The target is the cell wall / vacuolar inhibitor of fructosidase 2-like protein from Magnolia sinica.

Target sequence: MRILPISLLVVLLYISQSSASLPIEKDANLIRETCNHTSYHHLCVYSLQSDPRSYTANVSGLAMISIELARANATDTLLYISMLLKKSAGELMNRSLDTCYNEYELAIDRFNEGIEEYHSKEYSDIGQLVVDAAGMAETCEEEFKFYNLKSPLTQRNRLLRQLSNIAADIVWILR

Starting binder sequence: MEFDEDDEEVREIMESLLEENGISEEEFKEQLAEFKAEMGDDDDDSEEEVLAVFALFLLRRRR

This is the structural model for those sequences.
Amino acid sequence: MRILPISLLVVLLYISQSSASLPIEKDANLIRETCNHTSYHHLCVYSLQSDPRSYTANVSGLAMISIELARANATDTLLYISMLLKKSAGELMNRSLDTCYNEYELAIDRFNEGIEEYHSKEYSDIGQLVVDAAGMAETCEEEFKFYNLKSPLTQRNRLLRQLSNIAADIVWILR
Amino acid sequence: MEFDEDDEEVREIMESLLEENGISEEEFKEQLAEFKAEMGDDDDDSEEEVLAVFALFLLRRRR
């Protein structure tokens, strides 16, 4: 308290007084610097900051974490699709949701394959694997438009595409 | 805080979020405005990106 007494703007001092701020600020700078190479700066930073490992990772580690975060998001959407399918929303809607389920399974397989390639230090295909996953979210969304249905997955499909593109952009820094 | 509701893509994203989260458009706009103010977004075309971050925030809150 006394450290920021009076006018306390310096308050920055006591909050930030978590002196961890200097090492964390350097690590947070790496997150921001890495995300500046992606098409979605703010989403990239927000997503990576949710994983504590991001603050101690190098760029290679950030690439891996970004793939894992995209996979987790796809997995959550797969569960959501399963829930929608139990509600029995009409034949064309259920057929479209079933297609989306398969696309999200394929997306998760691509992320798993990318993670395996990362651990084998075989980086050349990882970016394409992750881009393929983004395309699967688009295929899901297009299914609803093809049948003139209102998509219940528009936000989720867009989010996965954006997260996948972030991961690909970071992986491609490593080339 | 107000979206450009005339943007078809923004509108589709918003409607998806409303249905999934079971909230009114008015409640959504109030929460989004609070979220944007807290995040301090820049002016870059990021409405779609802000919506993506907000969607991720909502998902994390439910878990």

Every structure and outcome here reflects how a computer model saw the interface, and none was measured in a lab.

## Candidate 1: E49D

The edit E49D, in the binder's third helix, left predicted binding about the same. Glu49 had rested against the target's Tyr40 and His42 and hydrogen-bonded to the backbone of His41, His42 and Leu43. The shorter Asp kept all of this, suggesting that either carboxylate could reach those backbone groups. The starting design remained the parent.

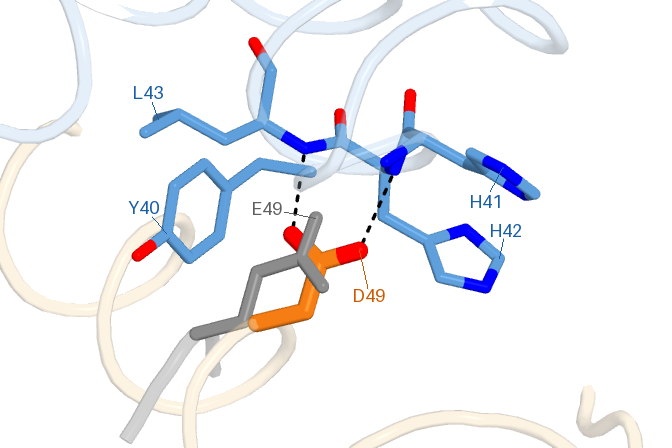
E49D near the target's Tyr40, His41, His42 and Leu43, with the old side chain in gray, the new one in orange and target residues in blue. Each close-up shows one of several predicted models, with close polar atoms joined by dashes; the description keeps to bonds found in a majority of the models.

## Candidate 2: A55T

Further along the same helix, A55T had a neutral predicted effect. Ala55 had packed against the target's Gln155, and the larger Thr reached Leu159 as well. There was evidently room for more than a methyl group, but the extra packing brought no clear benefit, and the edit was not kept.

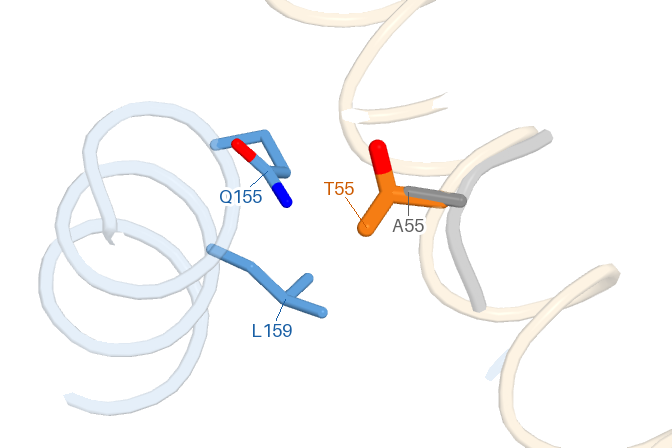
A55T beside the target's Gln155 and Leu159.

## Candidate 3: E20Q

E20Q, in the first helix, made a poorer predicted binder. Glu20 had lain against the target's Tyr80 and Arg156, forming a salt bridge with the arginine. Gln has nearly the same shape without the charge, so the carboxylate probably mattered. The candidate could not be placed reliably on the target, leaving its new contacts unknown.

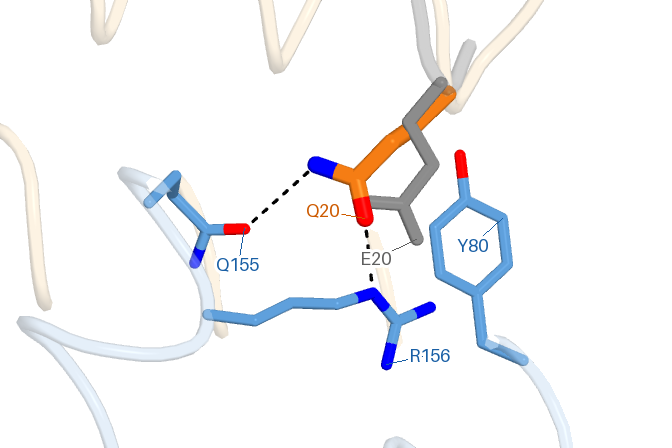
E20Q with the target's Tyr80, Gln155 and Arg156.

## Candidate 4: E9K

Reversing a charge in the first helix with E9K produced no real predicted change. Glu9 had formed a salt bridge with the target's Arg158. Lys still packed against that arginine, but now put two positive charges close together. The bridge apparently contributed little, as is common for ion pairs exposed to water.

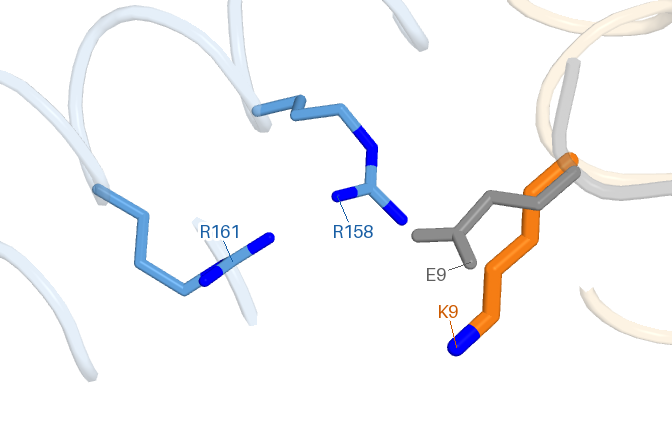
E9K near the target's Arg158 and Arg161.

## Candidate 5: E20Y

E20Y brought a large predicted loss. A bulky, neutral ring replaced the carboxylate that had paired with the target's Arg156, and no trustworthy binding arrangement emerged. The result was more severe than with Gln, perhaps because a poor fit compounded the missing charge.

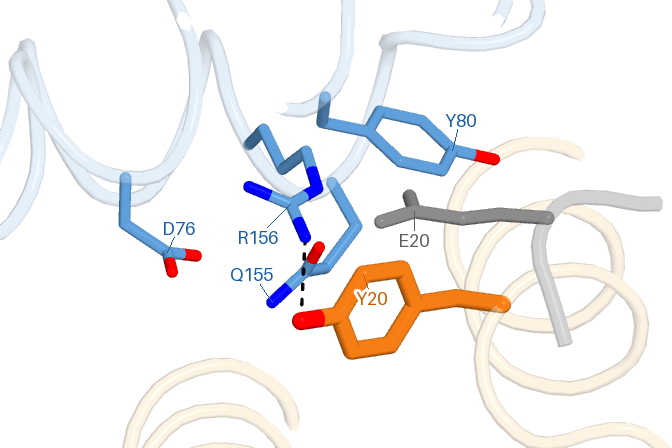
E20Y among the target's Asp76, Tyr80, Gln155 and Arg156.

## Candidate 6: M39V

In the second helix, M39V gave a large predicted gain. Met39 had only grazed the target's Tyr46, whereas Val packed against it. The binder's Arg60 also gained a hydrogen bond to that tyrosine, while Glu49 stopped packing on the target's His42 and Leu56 on its Ser47.

A compact, branched side chain may have offered the aromatic ring a firmer surface than long, flexible Met did, and let the neighboring residues settle around it. This candidate became the parent.

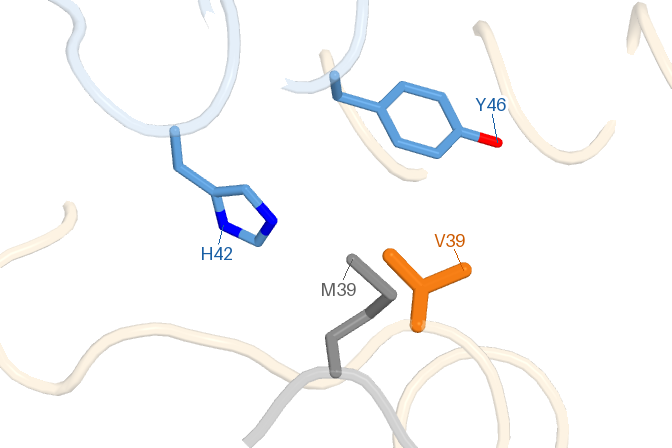
M39V next to the target's His42 and Tyr46.

## Candidate 7: R60L

The predicted effect of R60L, near the end of the third helix, was strongly negative. Arg60 had hydrogen-bonded to the target's Tyr46 and packed against both Tyr46 and Ser50. Leu, shorter and with no polar side-chain group, hardly reached either.

Other contacts shifted too. The binder's Glu49 and Leu56 regained their packing on the target's His42 and Ser47, but both came away from Leu43, and Leu56 also lost Leu159. Arginine's reach and polar tip may have helped seat the whole helix.

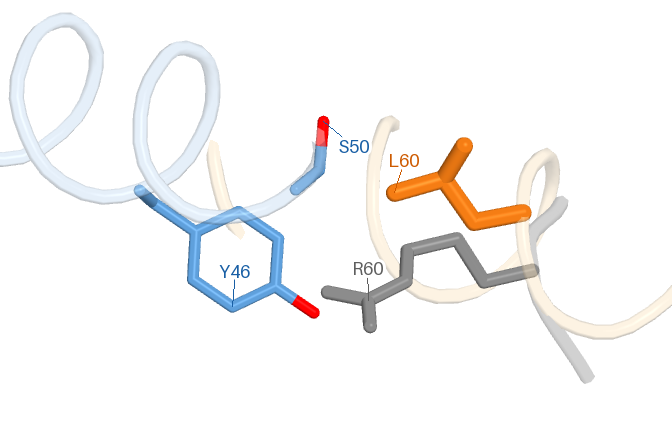
R60L facing the target's Tyr46 and Ser50.

## Candidate 8: A55N

With A55N, the design became a better predicted binder. Where Ala55 had simply touched the target's Gln155, Asn hydrogen-bonded to that residue's backbone and packed against Leu159. Thr had also reached Leu159 without a benefit, although in an earlier parent, so the hydrogen bond is the likelier explanation.

The first helix adjusted as well. Its Glu19 gained a salt bridge with the target's Lys150, the backbone of Glu20 bonded to Tyr80, and Ser16 took over from Ile13 in packing against Gln155. The bridge from Glu9 to the target's Arg158 disappeared. A55N joined M39V in the new parent.

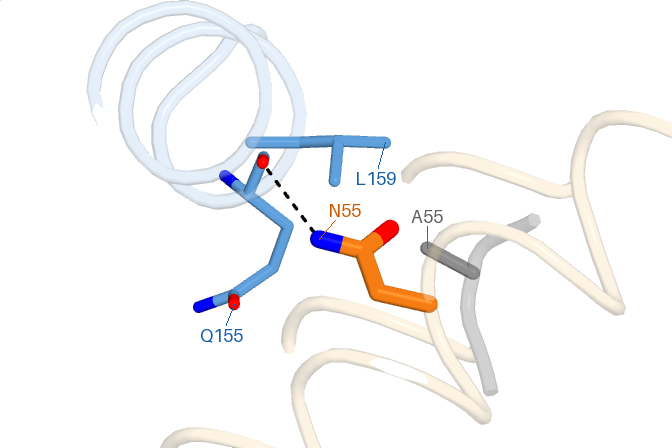
A55N alongside the target's Gln155 and Leu159.

## Candidate 9: D45E

D45E, in the loop before the third helix, made little difference to predicted binding. Asp45 had packed against the target's His42 and hydrogen-bonded to it, and Glu did the same. The loop was presumably flexible enough to absorb the extra length.

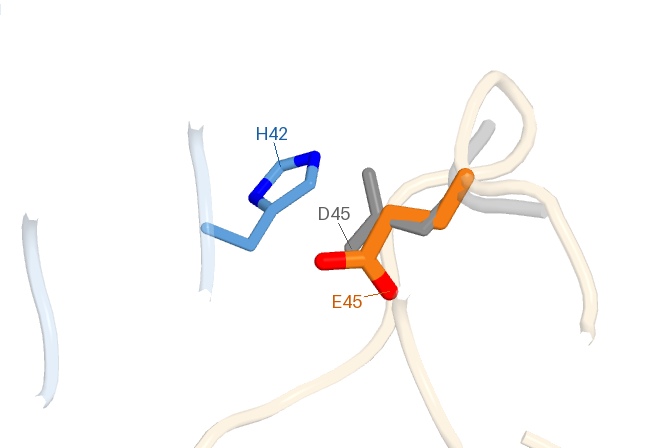
D45E beside the target's His42.

## Candidate 10: E20M

E20M made a much poorer predicted binder. In this parent, Glu20 lay against the target's Pro152, Leu153 and Gln155 and hydrogen-bonded to the backbone of Thr154, Gln155 and Arg156. Its own backbone bonded to Tyr80.

Met packed against Gln155 and Arg156 but made none of those hydrogen bonds. Backbone NH groups at the start of a helix often lack partners, and a carboxylate can cap them. A greasy side chain of similar length cannot, which likely accounts for the result.

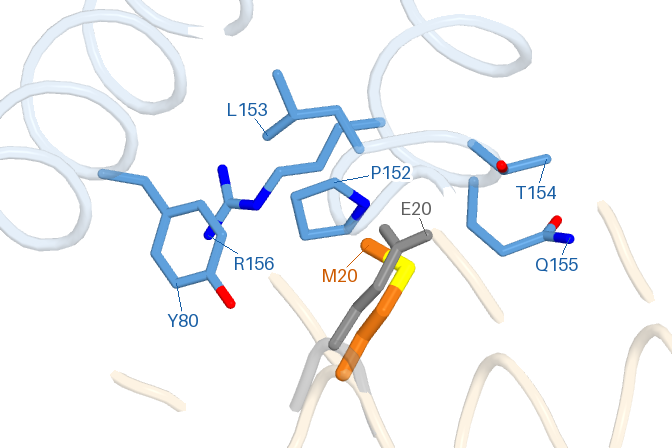
E20M with the target's Tyr80 and the stretch from Pro152 to Arg156.

## Candidate 11: A52Q

The predicted effect of A52Q, in the third helix, was neutral. Ala52 had sat just within reach of the target's Leu43, Leu159 and Gln162. Gln packed against Arg158 and Gln162, while the binder's Asn55 lost its contact with Leu159. These changes may have offset each other, and the parent kept Ala.

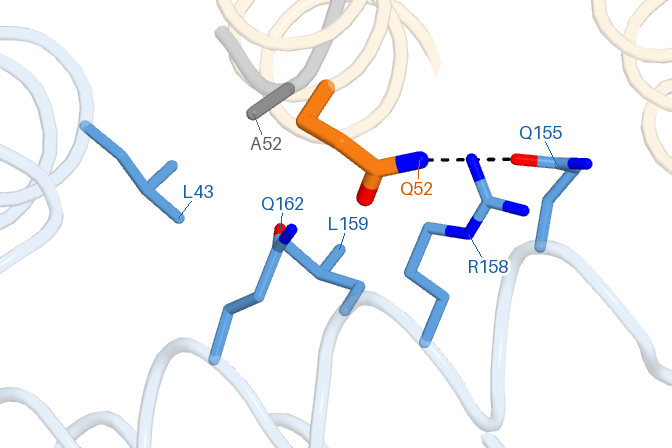
A52Q among the target's Leu43, Gln155, Arg158, Leu159 and Gln162.

## Candidate 12: D45N

Removing a loop charge with D45N yielded neither a predicted gain nor a loss. Asn preserved both the packing and the hydrogen bond that Asp45 had made with the target's His42. Together with the Glu result, this suggested that a polar group was enough here, charged or not.

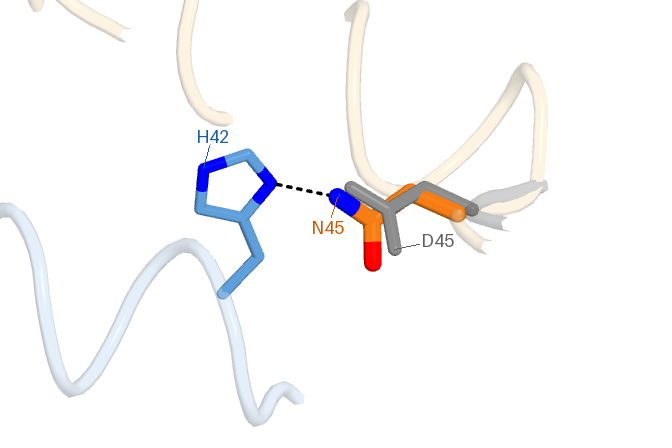
D45N next to the target's His42.

## Candidate 13: I13V

I13V trimmed a side chain in the first helix and left the prediction essentially unchanged. Ile13 had only brushed the target's Gln155 and Arg158 in this parent, and Val was similarly peripheral. With so little contact, the missing carbon probably had little to contribute.

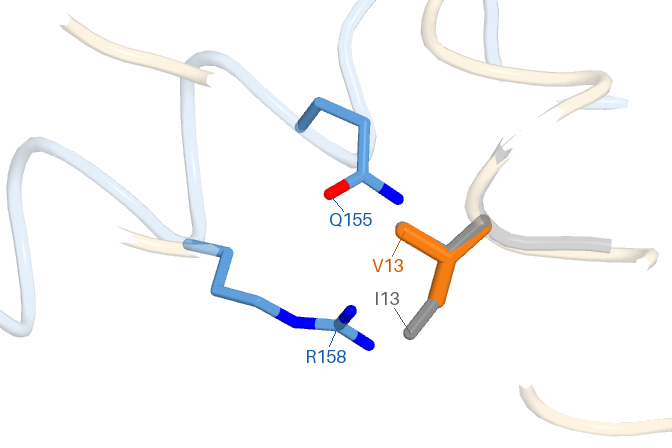
I13V near the target's Gln155 and Arg158.

## Candidate 14: E20G

For E20G, the predicted effect was negative. Gly retained the hydrogen bond from the binder's backbone to the target's Tyr80, which needs no side chain. It lost Glu20's packing and its bonds to the backbone of the target's Thr154, Gln155 and Arg156.

Every replacement tried here had removed the carboxylate, and every one had fared worse. Gly and Gln cost less than Met and Tyr, possibly because they did not push a hydrophobic group into a polar site.

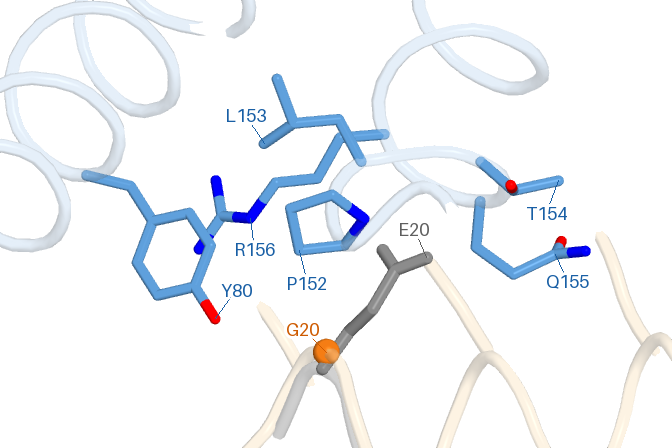
E20G with the target's Tyr80 and residues Pro152 through Arg156.

## Candidate 15: E19Q

One position earlier, E19Q was about as good a predicted binder as the parent. Glu19's salt bridge with the target's Lys150 vanished, and Gln only skimmed Tyr80, Lys150 and Pro152. The same swap had been costly at position 20, so these neighboring glutamates seemed to differ considerably in importance.

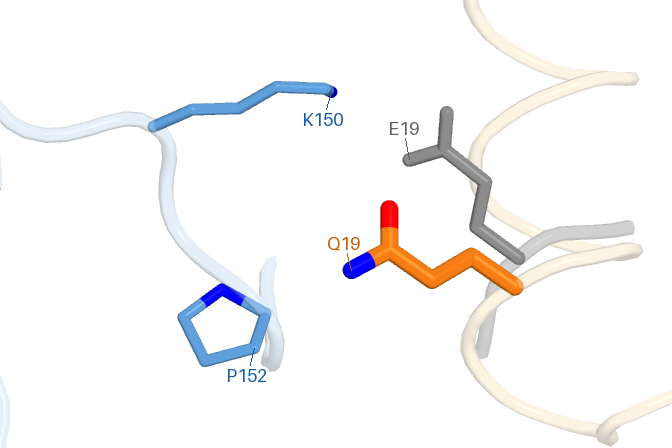
E19Q near the target's Lys150 and Pro152.

## Candidate 16: F57L

A large predicted loss followed F57L, in the third helix. Phe57 had packed against the target's Tyr46, and with Leu the binder had no dependable placement from which to read contacts. The aromatic ring may have supported the patch around Tyr46, the binder's own fold, or both.

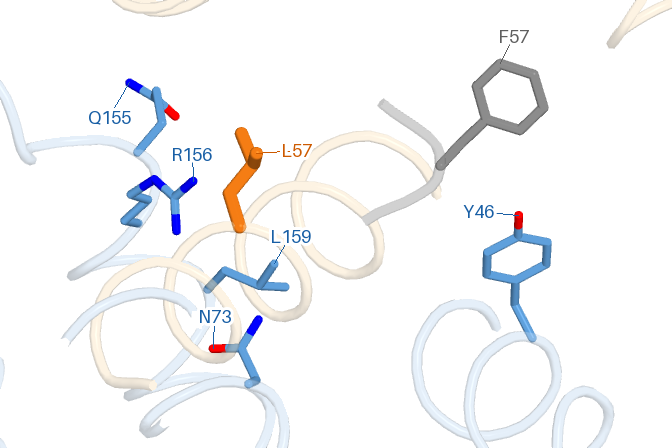
F57L laid onto the parent's pose, with the target's Tyr46, Asn73, Gln155, Arg156 and Leu159.

## Candidate 17: A52V

A52V had a strongly negative predicted effect. The binder adopted a different pose, in which Val52 packed against the target's Leu9 and Val10 instead of lying near Leu43, Leu159 and Gln162 as Ala had.

Size alone was an unlikely cause, since the larger Gln had been tolerated. Val branches right next to the backbone, which may have crowded the original interface or strained the helix.

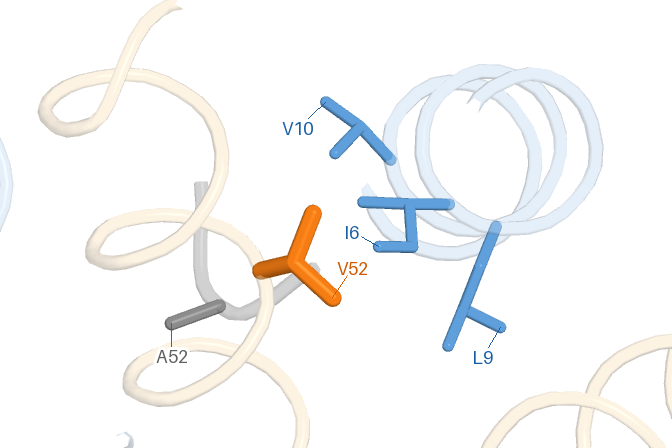
A52V near the target's Ile6, Leu9 and Val10, with the parent binder laid onto the new pose.

## Candidate 18: V53K

V53K, also in the third helix, produced a predicted gain. Lys packed against the target's His42, Leu43 and Tyr46, just as Val had, presumably using the hydrocarbon part of its side chain.

The differences lay nearby. The binder's Glu38 gained a hydrogen bond to the target's Tyr46, and Glu49 added packing on Tyr40 and a bond to the backbone of Leu43. Meanwhile, the binder's Leu56 lost contact with Leu43, and Phe57 with Tyr46. Lys may have helped organize its acidic neighbors, though its own contacts did not explain the result. The edit was kept.

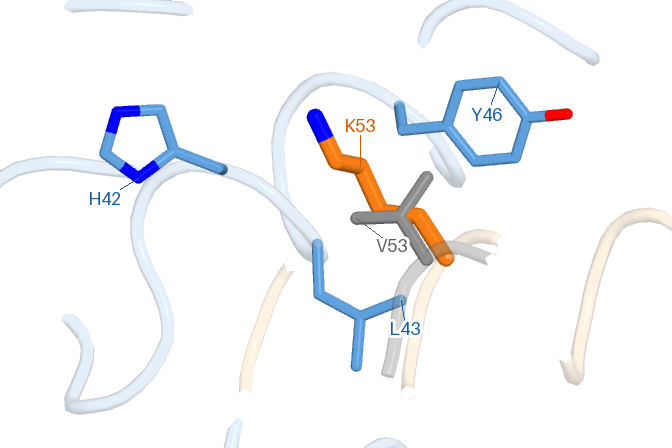
V53K against the target's His42, Leu43 and Tyr46.

## What the predictions favor

The best design was candidate 18, carrying M39V, A55N and V53K. It was a far better predicted binder than the starting design, with a confidently modelled interface.

Final binder sequence: MEFDEDDEEVREIMESLLEENGISEEEFKEQLAEFKAEVGDDDDDSEEEVLAKFNLFLLRRRR

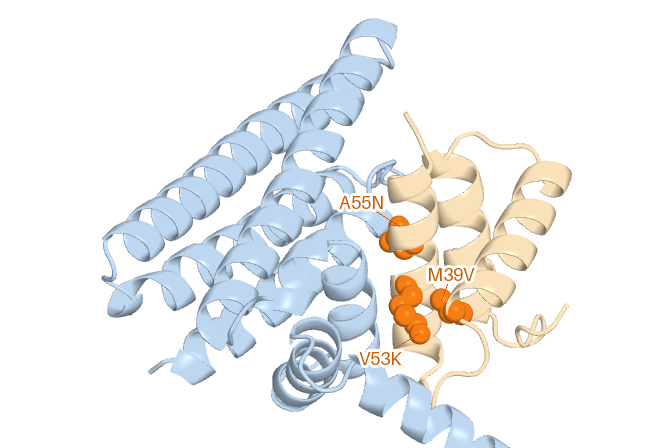
The final complex, with the target in pale blue, the binder in pale orange and side chains that differ from the start as orange spheres.

The predictions favor a binder that grips two patches. Around the target's Thr154 to Arg156, they favor polar groups that meet the backbone: a carboxylate from Glu20 and an amide from Asn55. Around the target's Tyr40 to Tyr46, they favor compact Val at binder position 39, Lys over Val at 53, and an acid at 49 to bond with the backbone. Leu56 spans the patches by touching the target's Tyr46 and Leu159, though it was never varied.

Phe57 and Arg60 appear worth preserving, since Leu at either position caused a large predicted loss in earlier parents, even though neither was among the final design's main contacts. The other changes to avoid are removing the carboxylate at 20, especially for a hydrophobic group, and placing Val at 52. Binder positions 9, 13, 19 and 45 tolerated the edits tried, and the salt bridges to the target's Lys150 and Arg158 seemed dispensable.